The target is a DUF306 domain-containing protein from Corynebacterium sp. HMSC074A01.

Target sequence: MLALALPLAACGGDPTWQVVAVHTDPAVPGALLADAAGLANFHISETELDGNTACADLQASIRTEDNTFTIDEVEVGAPGDCEGGARHVHEQLTSILVPGAQFRTEQLTDTELLWTSTEDTVEPPSVRLMSL

Starting minibinder: NLEEERRELREELMAQLIIILKSMKKGVDLEKIEKWFEYIEEKLDEYGFNDENDPLYQMYKRAKERFEQLKKEAEQ

Backbone model:
């Protein structure tokens, strides 16, 4: 057995990334409202991004290069009668997690992840996530 | 402007505390949670969130008390 090459991340499993803030419009605060907190979360690998928008399942195929991922295809389930802060964050996430969108990923600490759109604007869309 | 920054930070801290509270109801990495409390406490101090009648501060106290209980249980 060649256990000498085992990465520590593989032993720890894949984290679930909880959405804390979504910035899409600089005039609108990005923090999740209380009724949405804990409802939006994702798993991300080199080829897939899947999770929940607070209102619906979201599954996407992605391509990863260095610390950047690009969305190829995305499927979003039906949101139902989702309302309030959950509906708001669902609309934000589905507006930016679309085919062709590209994000730079930064792991700011062991528990904090930031996705920033690579579009060339002063305040590009971003998603801040936490792992517990 | 500082007032807007403080208002936005308040809402972000609220979301973080709710997520922490939910996670402490199941298996949880206490070291990760401690790092989040260090961040939250630094921001509470920096922006002067210390009013005992403020829902943000009340939620922080509740979450911190629960976290301290979990740490004592883990120490045996």
């Amino acid at each position: 057995m060649l256990a000498l090459a085992l990465p520590l991340a593989a032993c720890g499993g894949d984290p679930t990334w909880q959405v804390v803030a979504v910035h899409t419009d600089p005039a609108v605060p990005g923090a999740l409202l209380a009724d949405a907190a804990g409802l939006a979360n994702f798993h991300i690998s080199e080829t897939e991004l899947d999770g929940n928008t607070a209102c619906a399942d979201l599954q996407a195929s992605i391509r990863t290069e260095d610390n950047t991922f690009t969305i190829d295809e995305v499927e979003v389930g039906a949101p139902g009668d989702c309302e309030g802060g959950a509906r708001h964050v669902h609309e934000q996430l589905t507006s930016i997690l679309v085919p062709g969108a590209q994000f730079r990923t930064e792991q700011l600490t062991d528990t904090e992840l930031l996705w920033t759109s690579t579009e060339d604007t002063v305040e590009p869309p971003s998603v801040r996530l936490m792992s517990l | 402007n500082l007032e807007e920054e403080r208002r936005e930070l308040r809402e972000e801290l609220m979301a973080q505390l709710i997520i922490i509270l939910k996670s402490m109801k199941k298996g949880v990495d206490l070291e990760k949670i401690e790092k989040w409390f260090e961040y939250i406490e630094e921001k509470l101090d920096e922006y002067g969130f210390n009013d005992e009648n403020d829902p943000l501060y009340q939620m922080y106290k509740r979450a911190k008390e629960r976290f301290e209980q979990l740490k004592k249980e883990a120490e045996q």

All structures here are models, and the effects on binding are estimates drawn from them, untested by experiment.

The first mutant changes the binder's glutamine 16 to methionine, in helix 1, where the glutamine rests against the target's Val20 and Met130. Predicted binding is far weaker. The model finds no reliable placement for the binder, so contacts cannot explain why this parent rejects a side chain of similar length.

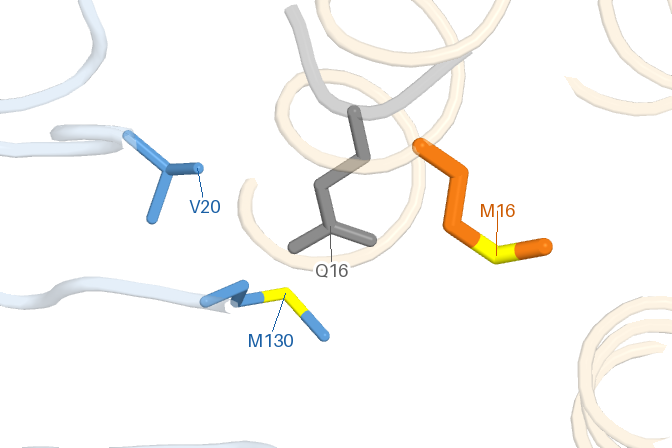
Glutamine 16 to methionine beside Val20 and Met130, with the old side chain gray, the new one orange and target residues blue. The close-ups each come from a single predicted structure, whose polar contacts are dashed; only those that persist from model to model count as bonds in the text.

Two changes in helix 1 come together: glutamate 8 to tryptophan and isoleucine 19 to leucine. Glu8 grazes the target's Pro29 and Ala31, while Ile19 lies against its Gln18, Ala37 and Met130. The pair comes out far behind in the prediction. No convincing complex forms, and either the added bulk or the altered branching could be responsible.

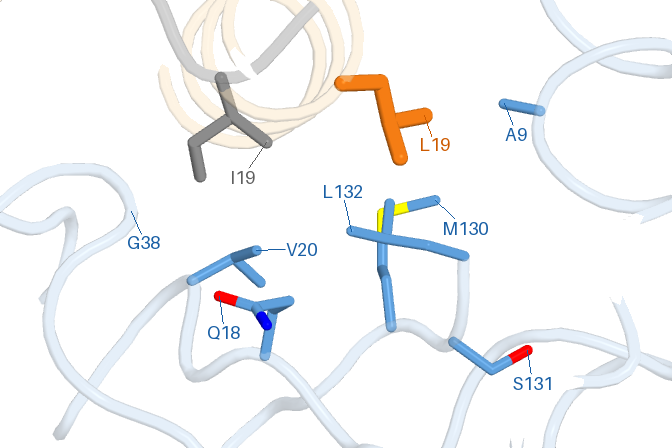
Isoleucine 19 to leucine, near the target's Gln18, Val20 and Met130.

The binder's Glu12 touches the target's Val20 and forms a salt bridge with its Arg128. Changing glutamate 12 to lysine is predicted to weaken binding. The binder's placement becomes uncertain, plausibly because a positive charge now faces the arginine.

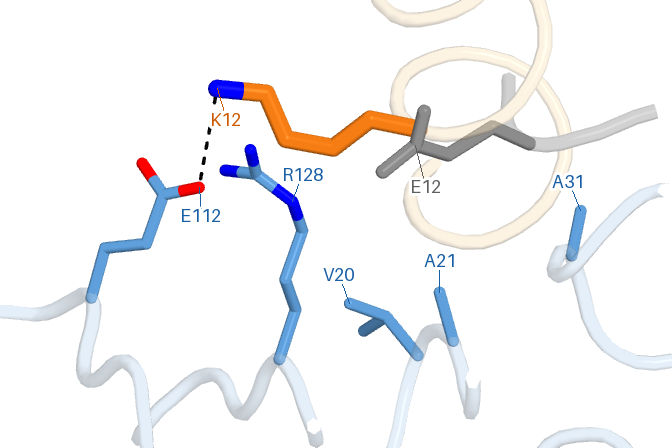
Glutamate 12 to lysine, with the target's Val20, Glu112 and Arg128.

Glutamine 16 to glycine removes the side chain that covers the target's Val20 and Met130. This is computed to be strongly unfavorable. There is no dependable model of the complex, but glycine offers nothing to pack with and tends to destabilize helices.

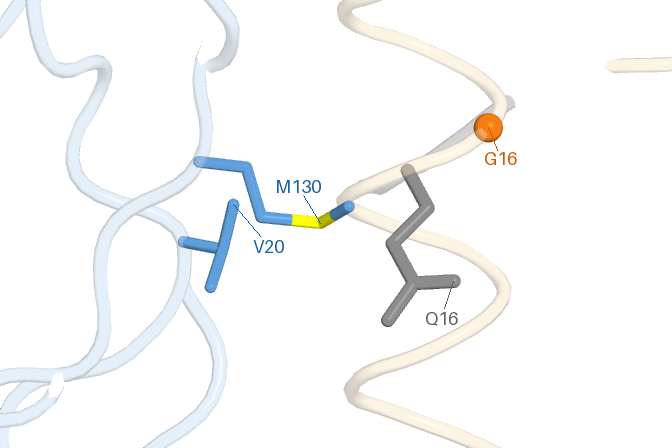
Glutamine 16 to glycine, beside the target's Val20 and Met130.

Glycine 48 to aspartate alters a binder loop residue with no lasting target contact. The mutant comes out ahead in the prediction and becomes the parent. Asp48 also stays clear of the target, though the binder's Glu12 now reaches the target's Ala31. Any benefit is probably indirect, perhaps through the loop's shape.

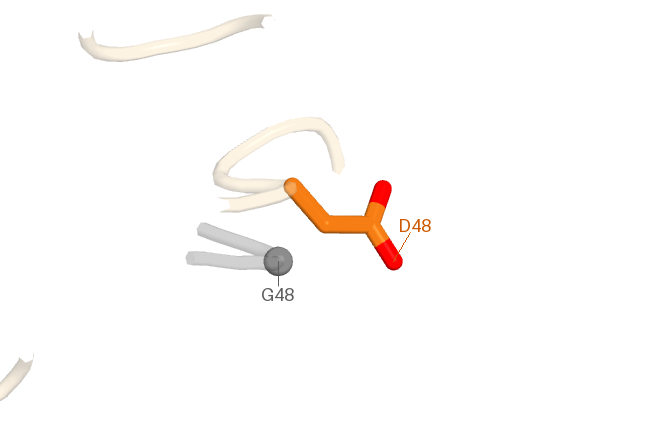
Glycine 48 to aspartate, with no target residue close enough to draw.

In helix 2, glutamate 38 to aspartate shortens a side chain that does not engage the target. Predicted binding is essentially unchanged, and the parent stays. The aspartate keeps the charge and likewise finds no partner.

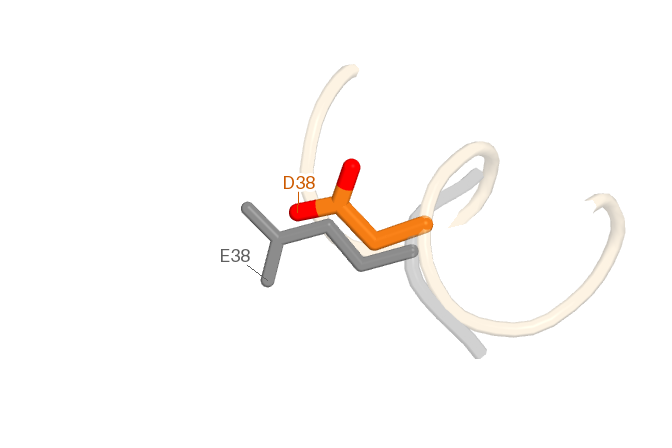
Glutamate 38 to aspartate, with no target residue in range.

Tyrosine 39 to threonine, also in helix 2, replaces a ring that only brushes the target's Glu112 and Arg128. The change is computed to be favorable and is carried forward. Thr39 makes no steady contact itself, but the binder's Ile20 now meets the target's Met130, Trp36 meets Glu112, and Glu12 shifts from Ala31 to Val20. Removing the ring may let the helices settle closer.

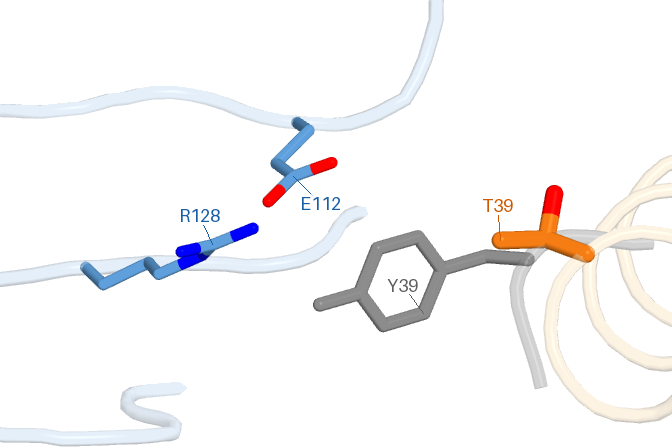
Tyrosine 39 to threonine, near the target's Glu112 and Arg128.

The next change is tryptophan 36 to asparagine. This helix 2 tryptophan spreads over the target's Thr111, Glu112, Met130 and Leu132 and hydrogen-bonds to the backbone of Ser131. Predicted binding is much stronger, making this the new parent.

Asn36 keeps the backbone bond and the packing on Thr111 and Met130, and adds a hydrogen bond to Thr111. In helix 1, Gln16 gains a hydrogen bond to the target's Glu112, Lys22 gains one to the backbone of Ala34, and Glu12 moves from Val20 to Ala21. A compact amide seems to suit this partly polar patch, whereas the indole, for all its contacts, may have propped the binder away.

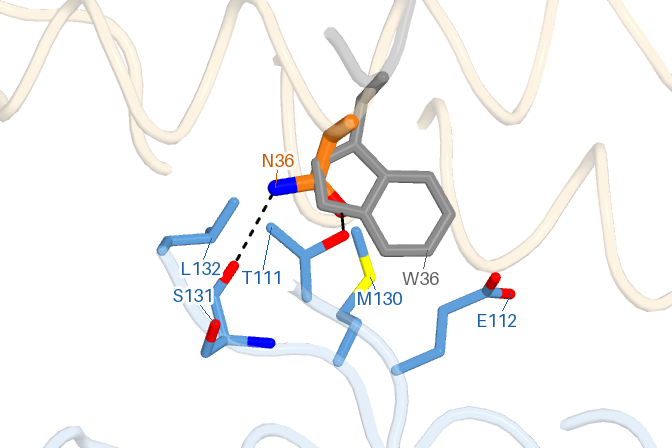
Tryptophan 36 to asparagine, among the target's Thr111, Glu112, Met130, Ser131 and Leu132.

Alanine 15 to valine enlarges a helix 1 residue in light contact with the target's Val20, Leu32 and Ala37. The mutant falls far behind in the prediction. It has no well-defined bound position, which suggests that the alanine's light contact reflects a tight space with little room to fill.

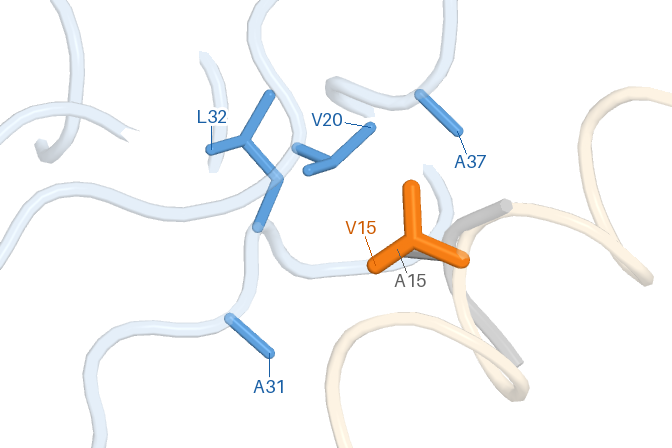
Alanine 15 to valine, facing the target's Val20, Ala31, Leu32 and Ala37.

Another mutant pairs serine 23 to alanine with valine 28 to alanine. Ser23, in helix 1, just reaches the target's Leu132, and Val28 sits in a loop without steady target contact. Together they are predicted to strengthen binding, and both are kept.

Ala23 nestles against Leu132, while Ala28 stays off the target. The binder's Thr39 now touches the target's Glu112 and hydrogen-bonds to Thr111, as Asn36 loses its own bond to that threonine. A methyl group plausibly suits leucine better than a hydroxyl does, but neither change is tested alone.

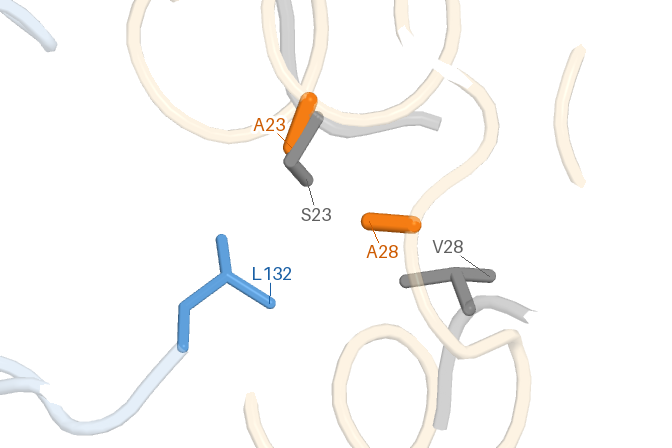
Serine 23 to alanine and valine 28 to alanine, with the target's Leu132.

Phenylalanine 37 to leucine changes a helix 2 residue that lies off the interface. The prediction is about level with the parent, which is retained. Leu37 makes no target contact either. The binder's Ile33 picks up the target's Leu132 and Thr39 lets go of Glu112, small shifts that may offset each other.

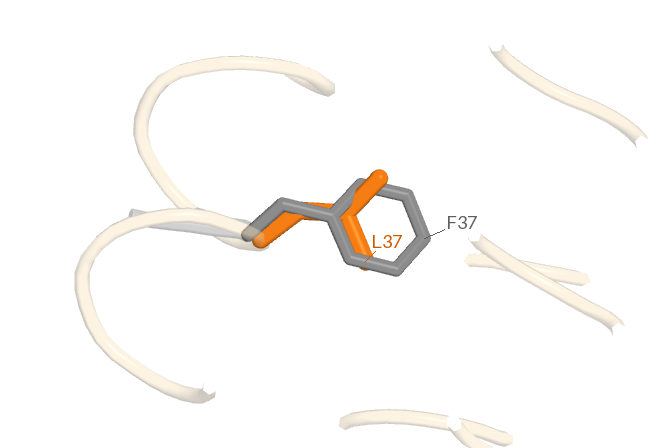
Phenylalanine 37 to leucine, with no target residue nearby.

Alanine 15 to arginine puts a long, charged side chain where the methyl group skims the target's Val20, Leu32 and Ala37. Predicted binding is much weaker. Arg15 does hydrogen-bond to the backbone of the target's Leu32, but as with valine, the likely problem is bulk where helix 1 needs to lie close.

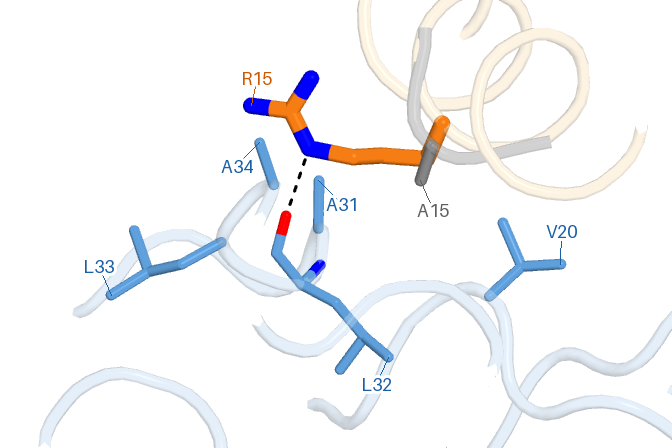
Alanine 15 to arginine, beside the target's Val20 and Ala31 through Ala34.

Arginine 66 to glutamate reverses a charge in helix 3, at a position with no regular target contact. The computed effect is neutral, and the change is dropped. Glu66 is equally uninvolved, so charge here appears to matter little.

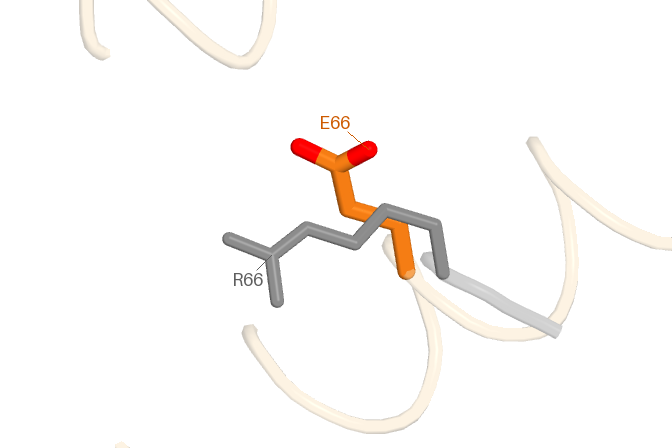
Arginine 66 to glutamate, too far from the target for any of its residues to appear.

Asparagine 36 to threonine replaces the amide that sits on the target's Thr111 and Met130 and bonds to the Ser131 backbone. This mutant comes out behind in the prediction. Of those contacts, Thr36 keeps only Met130, and the binder's Gln16 loses its bond to the target's Glu112. Being small and polar is apparently not enough: the site seems to need asparagine's reach without tryptophan's bulk.

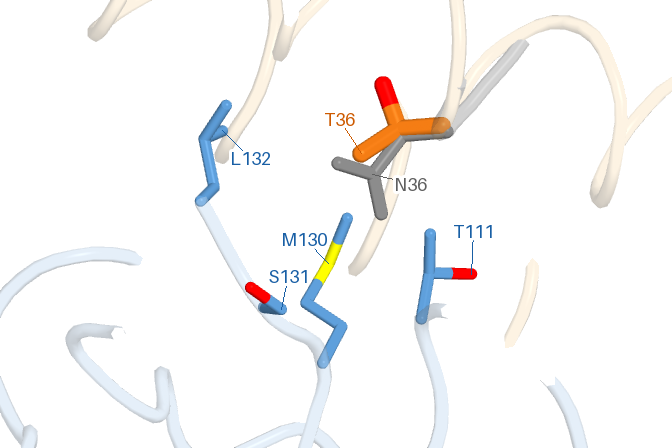
Asparagine 36 to threonine, with the target's Thr111, Met130, Ser131 and Leu132.

Isoleucine 20 to leucine reshapes a helix 1 side chain that leans on the target's Met130. Predicted binding hardly moves, so the parent stands. Leu20 touches both Met130 and Leu132, and either hydrophobic shape seems adequate.

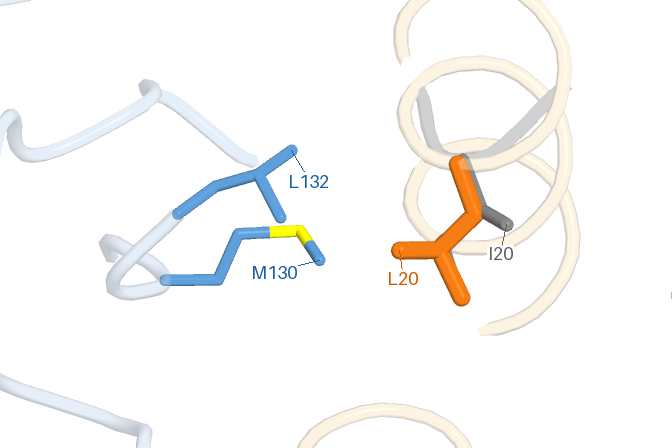
Isoleucine 20 to leucine, against the target's Met130 and Leu132.

Glutamine 16 to methionine returns in the current parent, where the glutamine covers the target's Val20 and Met130 and also hydrogen-bonds to Glu112. This time the change is computed to be neutral, and it is not adopted. Met16 preserves the packing but loses the hydrogen bond. The contrast with the starting design suggests that the interface is now secure enough to absorb the swap.

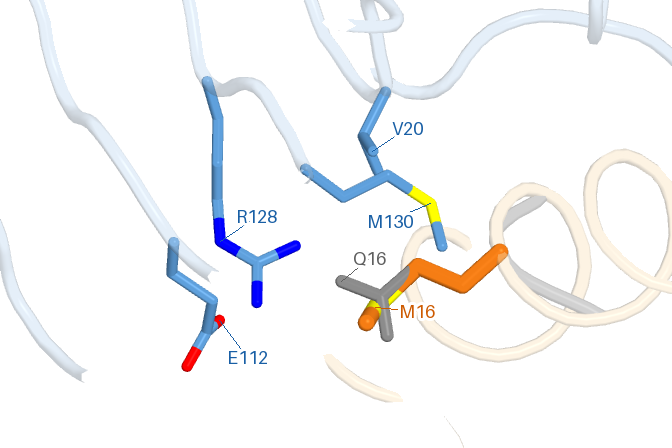
Glutamine 16 to methionine, among the target's Val20, Glu112, Arg128 and Met130.

The binder's Lys22, in helix 1, hydrogen-bonds to the backbone of the target's Ala34 and Ala37. With lysine 22 to arginine, predicted binding is about the same, and the lysine stays. Arg22 makes the same bonds, though the binder's Lys32 slips off the target's Leu132. Either long, positive donor seems able to serve these loop carbonyls.

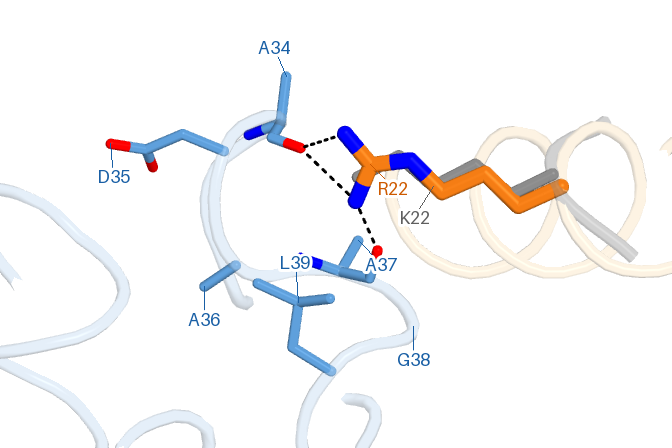
Lysine 22 to arginine, along the target's loop from Ala34 to Leu39.

Isoleucine 33 to tryptophan enlarges a helix 2 residue that only skirts the target's Leu132. The change is predicted to weaken binding sharply. Trp33 has no steady target contact, and the binder's Ala23 leaves Leu132, Asn36 leaves Met130, and Thr39 loses its bond to Thr111. The ring probably disturbs how the binder's helices fit together.

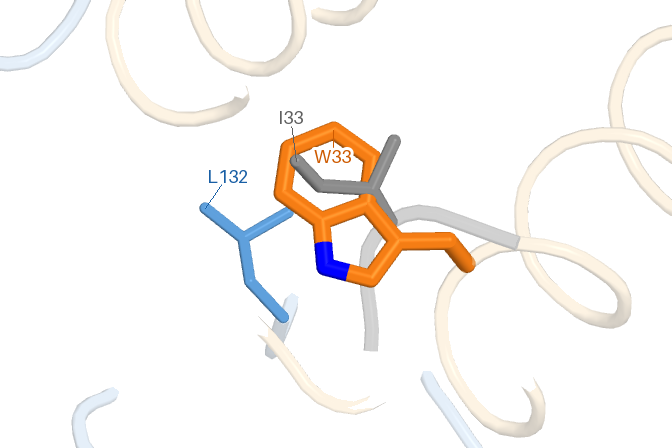
Isoleucine 33 to tryptophan, near the target's Leu132.

The best design overall carries serine 23 to alanine, valine 28 to alanine, tryptophan 36 to asparagine, tyrosine 39 to threonine and glycine 48 to aspartate. It comes out far ahead of the start in the prediction, with a confidently modeled interface.

Final sequence: NLEEERRELREELMAQLIIILKAMKKGADLEKIEKNFETIEEKLDEYDFNDENDPLYQMYKRAKERFEQLKKEAEQ

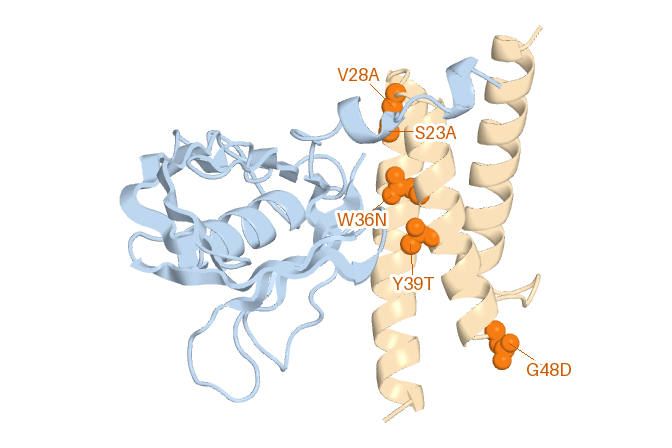
The final complex, with the target pale blue, the binder pale orange and side chains that differ from the start as orange spheres.

The predictions favor a binder that lays helices 1 and 2 closely over the target's Val20, Met130 and Leu132 and its loop at Ala34 and Ala37. In helix 1, Ile18, Ile19, Ala23 and isoleucine or leucine at 20 supply hydrophobic packing. Position 16 needs a side chain that covers Val20 and Met130, with glutamine the safer choice. Glutamate at 12 pairs with the target's Arg128, lysine or arginine at 22 bonds to the loop backbone, and Glu8 bonds to the target's His23.

In helix 2, the models prefer compact polar residues: asparagine at 36 for the target's Ser131 backbone and threonine at 39 for Thr111. On either side, Lys32 rests on the target's Leu132 and Lys43 forms a salt bridge with Glu112. Away from the interface, aspartate is favored over glycine at 48. The predictions argue against enlarging Ala15, large aromatic rings at 33, 36 or 39, threonine at 36, lysine at 12 and glycine at 16.